The target is a SnoaL-like domain-containing protein from Rhizobiaceae: MTDAQTIASHFIEALNDRDFDTLSRLVGEDVAFDSLTGERTLGAGALRSWVMNYFRHFDESFGDVVLMRDAAGERVAADTTARGTYRETMAGFPEASGQAYSIASVFVFEIEDGLIARLSHYRNSRLFERELAG

Our starting binder is a nanobody, numbered sequentially along its chain: EVKLVESGGGLVQPGGSLRLSCAASGFTLRPLLMGWYRQTPGKQRDLVADILDNGYASYGDSVKGRFTISRDNTKNTVYLQMNSLKPEDTAVYYCAALVVGRGAEEYWGQGTQVTVSS

A model of the two together, with the target as the first chain:
Amino acid sequence: MTDAQTIASHFIEALNDRDFDTLSRLVGEDVAFDSLTGERTLGAGALRSWVMNYFRHFDESFGDVVLMRDAAGERVAADTTARGTYRETMAGFPEASGQAYSIASVFVFEIEDGLIARLSHYRNSRLFERELAG
Amino acid sequence: EVKLVESGGGLVQPGGSLRLSCAASGFTLRPLLMGWYRQTPGKQRDLVADILDNGYASYGDSVKGRFTISRDNTKNTVYLQMNSLKPEDTAVYYCAALVVGRGAEEYWGQGTQVTVSS
Repeated sequence: MTDAQTIASHFIEALNDRDFDTLSRLVGEDVAFDSLTGERTLGAGALRSWVMNYFRHFDESFGDVVLMRDAAGERVAADTTARGTYRETMAGFPEASGQAYSIASVFVFEIEDGLIARLSHYRNSRLFERELAG
Repeated sequence: EVKLVESGGGLVQPGGSLRLSCAASGFTLRPLLMGWYRQTPGKQRDLVADILDNGYASYGDSVKGRFTISRDNTKNTVYLQMNSLKPEDTAVYYCAALVVGRGAEEYWGQGTQVTVSS
């Protein structure tokens, strides 16, 4: 059985390296993604597109990663620090002017048959918006 | 026919080194992930290390800094360099591969014994 924690780790590494091809291959075809902006996507293609667009606006990397799992090893949480620069104004957010930010960011993964079947991304939205306000 | 064949196991003294190889043949798609697991009698298989086809590697906590995984995609071969071996590393080491096409399929080798003892 593929280790759920290493799959989650590889997914975060793919995000940091902008390796969208690998990222798409680590998720199931019908993956459900709940984004930090409150949007839900279904399917590997929709996830890839959302993430690519996100990184156009936020030049962001995830560090200080601590992985945690449930007793069965099927659900993995990644406690991270997201550090980045807000480069291009995203609809619904303050105007971008290159604001640097550092904020706690959590992913929760559910692994089925060696691939990510569900993924949620959490962040304190009020704090994030304050960091981005100019 | 799809096969994973491990080699390089054996008996070694504490502090010694071994290099394991796993040759993959018969795959029509390059495995996304290849890796090594180990098992002692009566216990579950534990991750030792794995590596994506882009070269990203991950390691179990007990082997970080002592073991190095590498991969040659042109030969579909994965290697495990094991340094500073300890008696606790004694186990059967299994090669594994994850292939992702329409769905995901796992493949396992038959294992190679590594014994670390004086």

Every structure and binding outcome here is a computed prediction, with nothing measured.

The first trial changes the binder's Y to H at position 56 and S to R at position 58, both in CDR2. The predicted interaction with the target benefits. H56 keeps a hydrogen bond to the target's D17. Where serine only rested against target T6, the longer R58 hydrogen-bonds to T6 and H10 and lies along S9. That reach may help, though we cannot credit either mutation alone. Both enter the parent sequence, our best design so far.

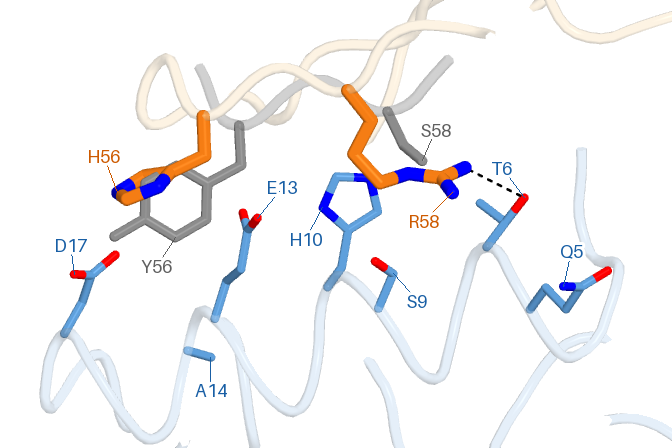
Y to H at position 56 and S to R at position 58, old side chains gray and new orange, with target residues including T6, H10 and D17 in blue. Throughout, dashed lines are the polar contacts of just the one model drawn; only those that persist from model to model count as bonds in the text.

Next come L to F at position 52 in CDR2 and A to D at position 104 in CDR3. This binder is predicted to fall far short of the parent sequence. L52 sat against target H10 and T22, and A104 against G114 and L115. The variant cannot be placed reliably, so crowding or an ill-placed charge is only a guess.

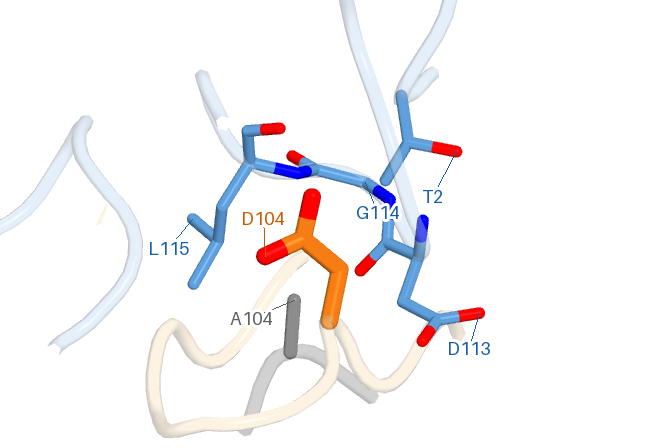
A to D at position 104, overlaid on the earlier pose near target D113, G114 and L115.

Changing L to Y at position 98 and E to N at position 106, within CDR3, favors predicted binding. Position 98 trades target M1 and T2 for D3, I7 and G114, a mixed surface that plausibly suits tyrosine's ring and polar tip. Position 106 goes from touching target T2 to hydrogen-bonding with D3. The pose shifts too, and we carry both mutations forward.

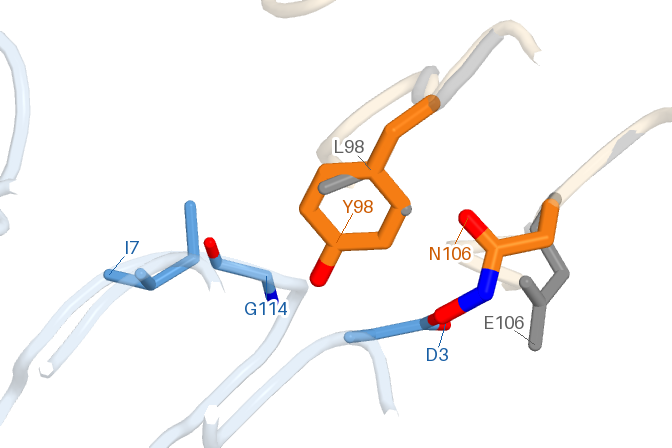
L to Y at position 98 and E to N at position 106, with the old binder overlaid on the new pose near target D3, I7 and G114.

With L to E at position 32 in CDR1 and N to Q at position 54 in CDR2, the modelled association seems to deteriorate sharply. L32 only grazed the target, while N54 hydrogen-bonded to its T22 and leaned on R25. Glutamine may be too long for that bond, but no dependable pose emerges to tell us.

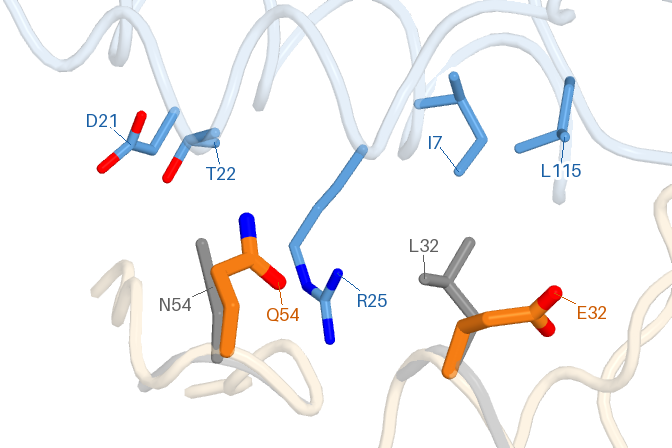
L to E at position 32 and N to Q at position 54, overlaid on the earlier pose near target T22 and R25.

Now take R to N at both position 58 and position 102. The predicted interaction suffers badly, leaving the pose uncertain. R58 hydrogen-bonded to target S9 and H10, whereas R102 in CDR3 merely brushed D113. Position 58 has more to lose, though this trial cannot separate the two.

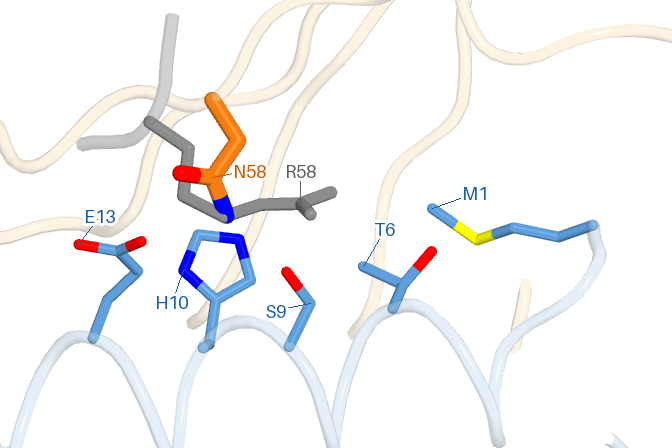
R to N at position 58, near target S9, H10 and E13.

The binder bearing D to L at position 50 and N to R at position 54, both in CDR2, is predicted to greatly underperform the parent sequence. We get no trustworthy pose. Still, leucine cannot reproduce D50's hydrogen bond to target H10, and arginine might be repelled by the target's R25.

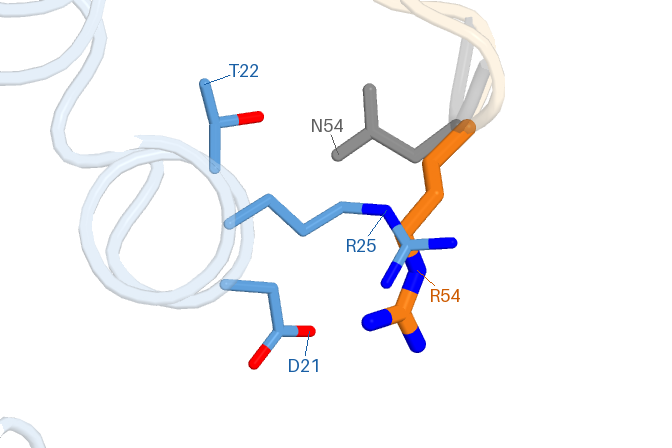
N to R at position 54, overlaid on the earlier pose near target D21, T22 and R25.

Changing N to K at position 106 disfavors predicted binding. You might expect lysine to pair with the target's D3, but asparagine's hydrogen bond disappears, no lasting contact replaces it, and the binder sits differently. A short polar side chain seems to fit better.

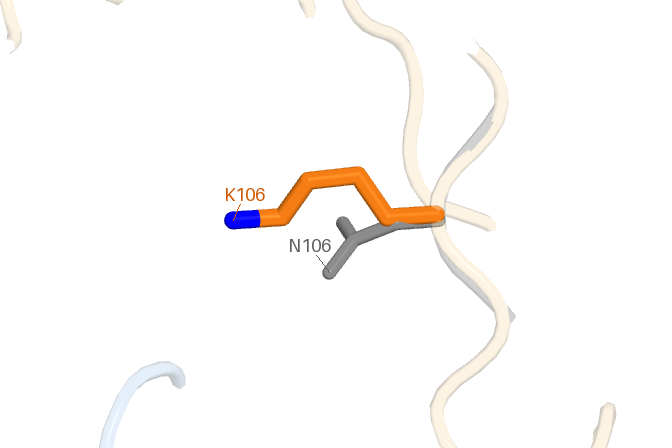
N to K at position 106, with the old binder overlaid on the new pose.

With L to Y at position 33 in CDR1 and G to I at position 101 in CDR3, the computed association seems to deteriorate severely. Y33 gains a hydrogen bond to target D3 but gives up leucine's contact with H10. I101 loses glycine's backbone-to-backbone hydrogen bond with target D113, perhaps because a side chain restricts the loop.

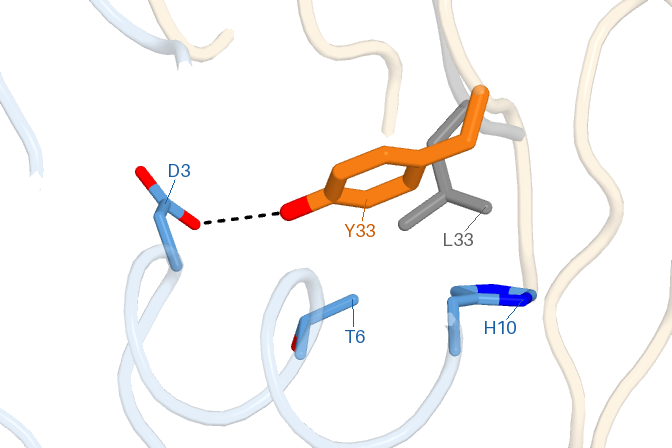
L to Y at position 33, near target D3, T6 and H10.

The next trial changes L to Y at position 32, and the predicted interaction suffers greatly. Leucine only skimmed target I7, R25 and L115; tyrosine lies against H10 in a different pose. The ring may not fit the original arrangement, so a lightly engaged position is not necessarily free space.

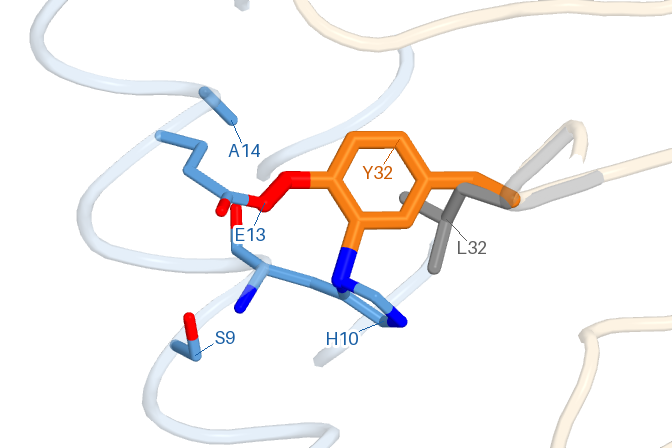
L to Y at position 32, with the old binder overlaid on the new pose near target H10 and E13.

The binder bearing G to K at position 101 is predicted to underperform the parent sequence. Despite its complementary charge, lysine hardly reaches target D113, and the backbone hydrogen bond is gone. The binder's Y98 and V100 also lose contact with target I7 and G114, respectively, suggesting that glycine helps seat the whole loop.

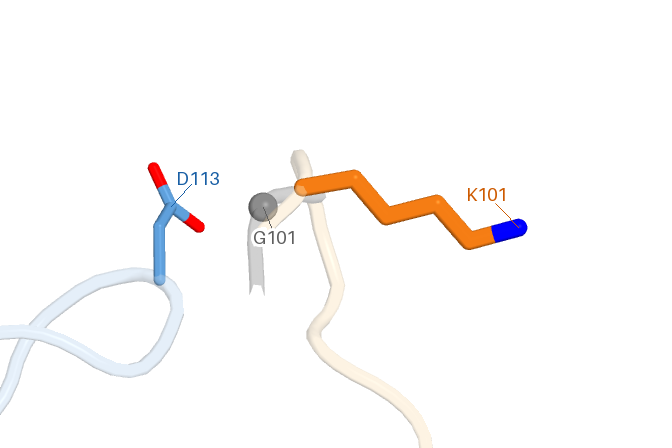
G to K at position 101, near target D113.

Changing D to E at position 53 in CDR2 and G to R at position 101 strongly disfavors modelled binding. These mutations put at risk both D53's salt bridge to target R25 and the backbone bond to D113. Without a credible pose, we cannot say which matters more.

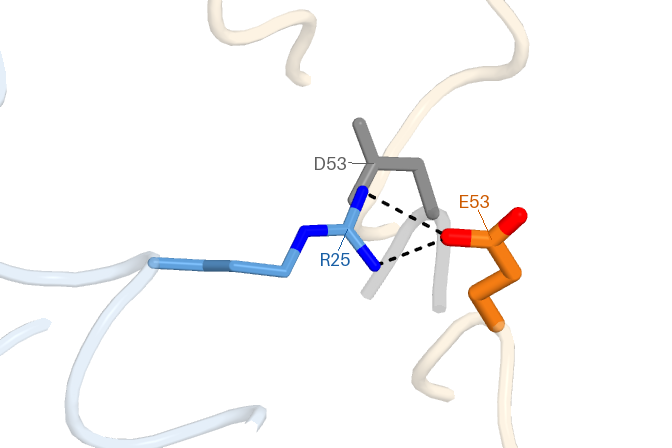
D to E at position 53, near target R25.

With R to N at position 58 and Y back to L at position 98, the predicted association seems to hold. N58 hydrogen-bonds to target T6 and H10 instead of S9 and H10, while L98 makes only glancing contacts. The pose shifts, bringing the binder's framework L47 against target D3 and T6, which may compensate. The parent sequence stays unchanged.

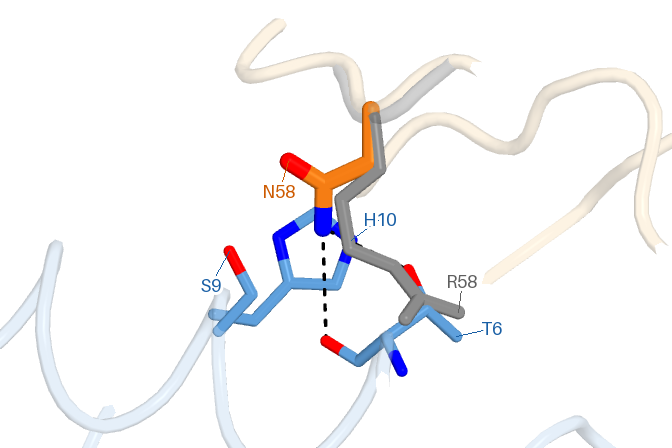
R to N at position 58, with the old binder overlaid on the new pose near target T6, S9 and H10.

Now consider D to W at position 53 and V to H at position 100 in CDR3. The predicted interaction suffers heavily. Tryptophan cannot form the salt bridge with target R25, and histidine may fit poorly where valine nestled against G114 and L115, but the pose is too uncertain to check.

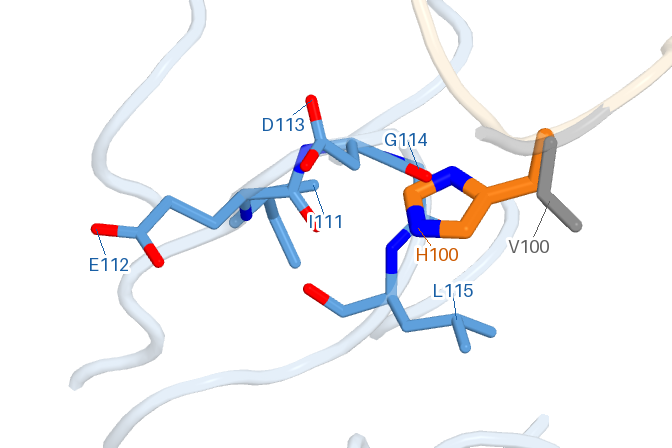
V to H at position 100, overlaid on the earlier pose near target D113, G114 and L115.

The binder bearing H to R at position 56 is predicted to outperform the parent sequence. Histidine hydrogen-bonded to target H10 and D17. Arginine forms salt bridges with D17 and D19 and a hydrogen bond to the backbone of E13, while the binder's R58 gains a salt bridge to E13. A long, positive side chain appears well matched to this acidic patch, and we keep it.

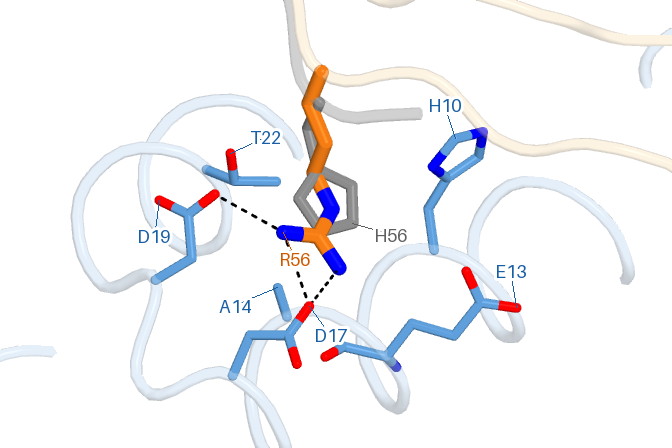
H to R at position 56, near target E13, D17 and D19.

Changing L to I at position 32 and V to K at position 100 strongly disfavors predicted binding. L32 had only faint contacts, while V100 rested on target G114 and L115. A charge may be unwelcome on that nonpolar spot, though no reliable pose confirms it.

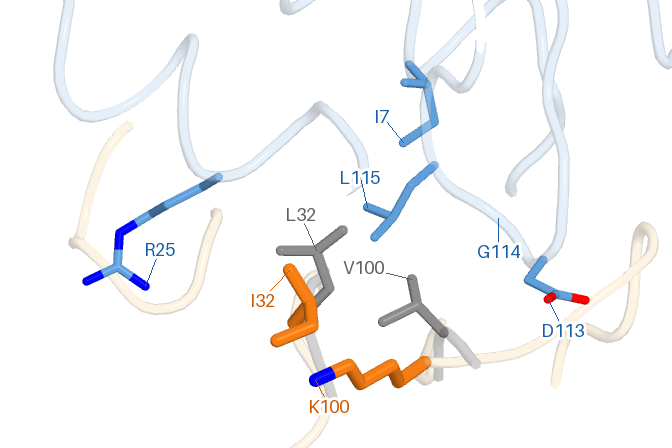
L to I at position 32 and V to K at position 100, overlaid on the earlier pose near target I7, G114 and L115.

With R to N at position 58 alone, the modelled association seems to deteriorate steeply. Asparagine still touches target H10, but the hydrogen bonds to S9 and H10 and the salt bridge to E13 vanish. Arginine's reach and charge apparently matter in this pose; asparagine is tolerated only in the shifted pose seen with L98.

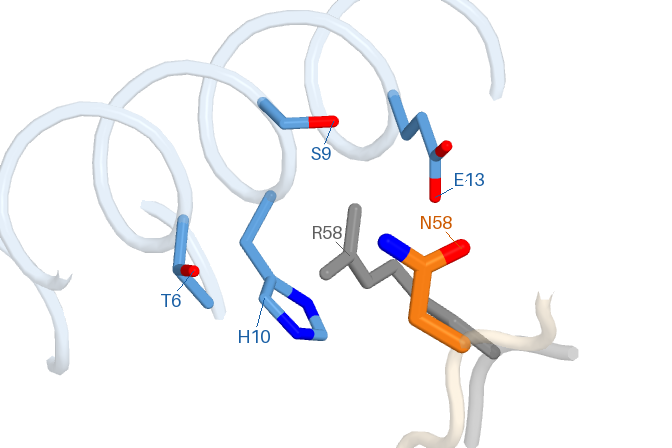
R to N at position 58, near target T6, S9, H10 and E13.

The best design therefore carries R56, R58, Y98 and N106. It is predicted to bind far better than the starting nanobody, with moderate confidence in its modelled interface.

Here is its sequence: EVKLVESGGGLVQPGGSLRLSCAASGFTLRPLLMGWYRQTPGKQRDLVADILDNGRARYGDSVKGRFTISRDNTKNTVYLQMNSLKPEDTAVYYCAAYVVGRGAENYWGQGTQVTVSS

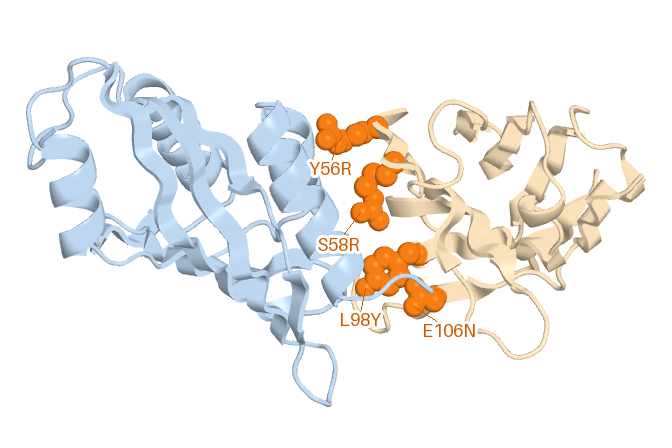
The whole final complex, target pale blue and binder pale orange, with side chains that differ from the start as orange spheres.

So what does this target want? The predictions favor arginines at binder positions 56 and 58, facing the target's acidic E13, D17 and D19. They favor keeping short polar residues nearby: D50 for target H10, D53 for R25 and N54 for T22. In CDR3, they favor Y98 together with N106 near the target's N-terminus, a compact nonpolar V100 against its G114 and L115, and G101 for the backbone bond to its D113.

They argue against tyrosine at binder position 32, lysine at 101 or 106, and shortening R58 on its own. Extra bulk at 33, 52 or 53 and charge at 100 or 104 also look risky, though that evidence comes only from paired mutations.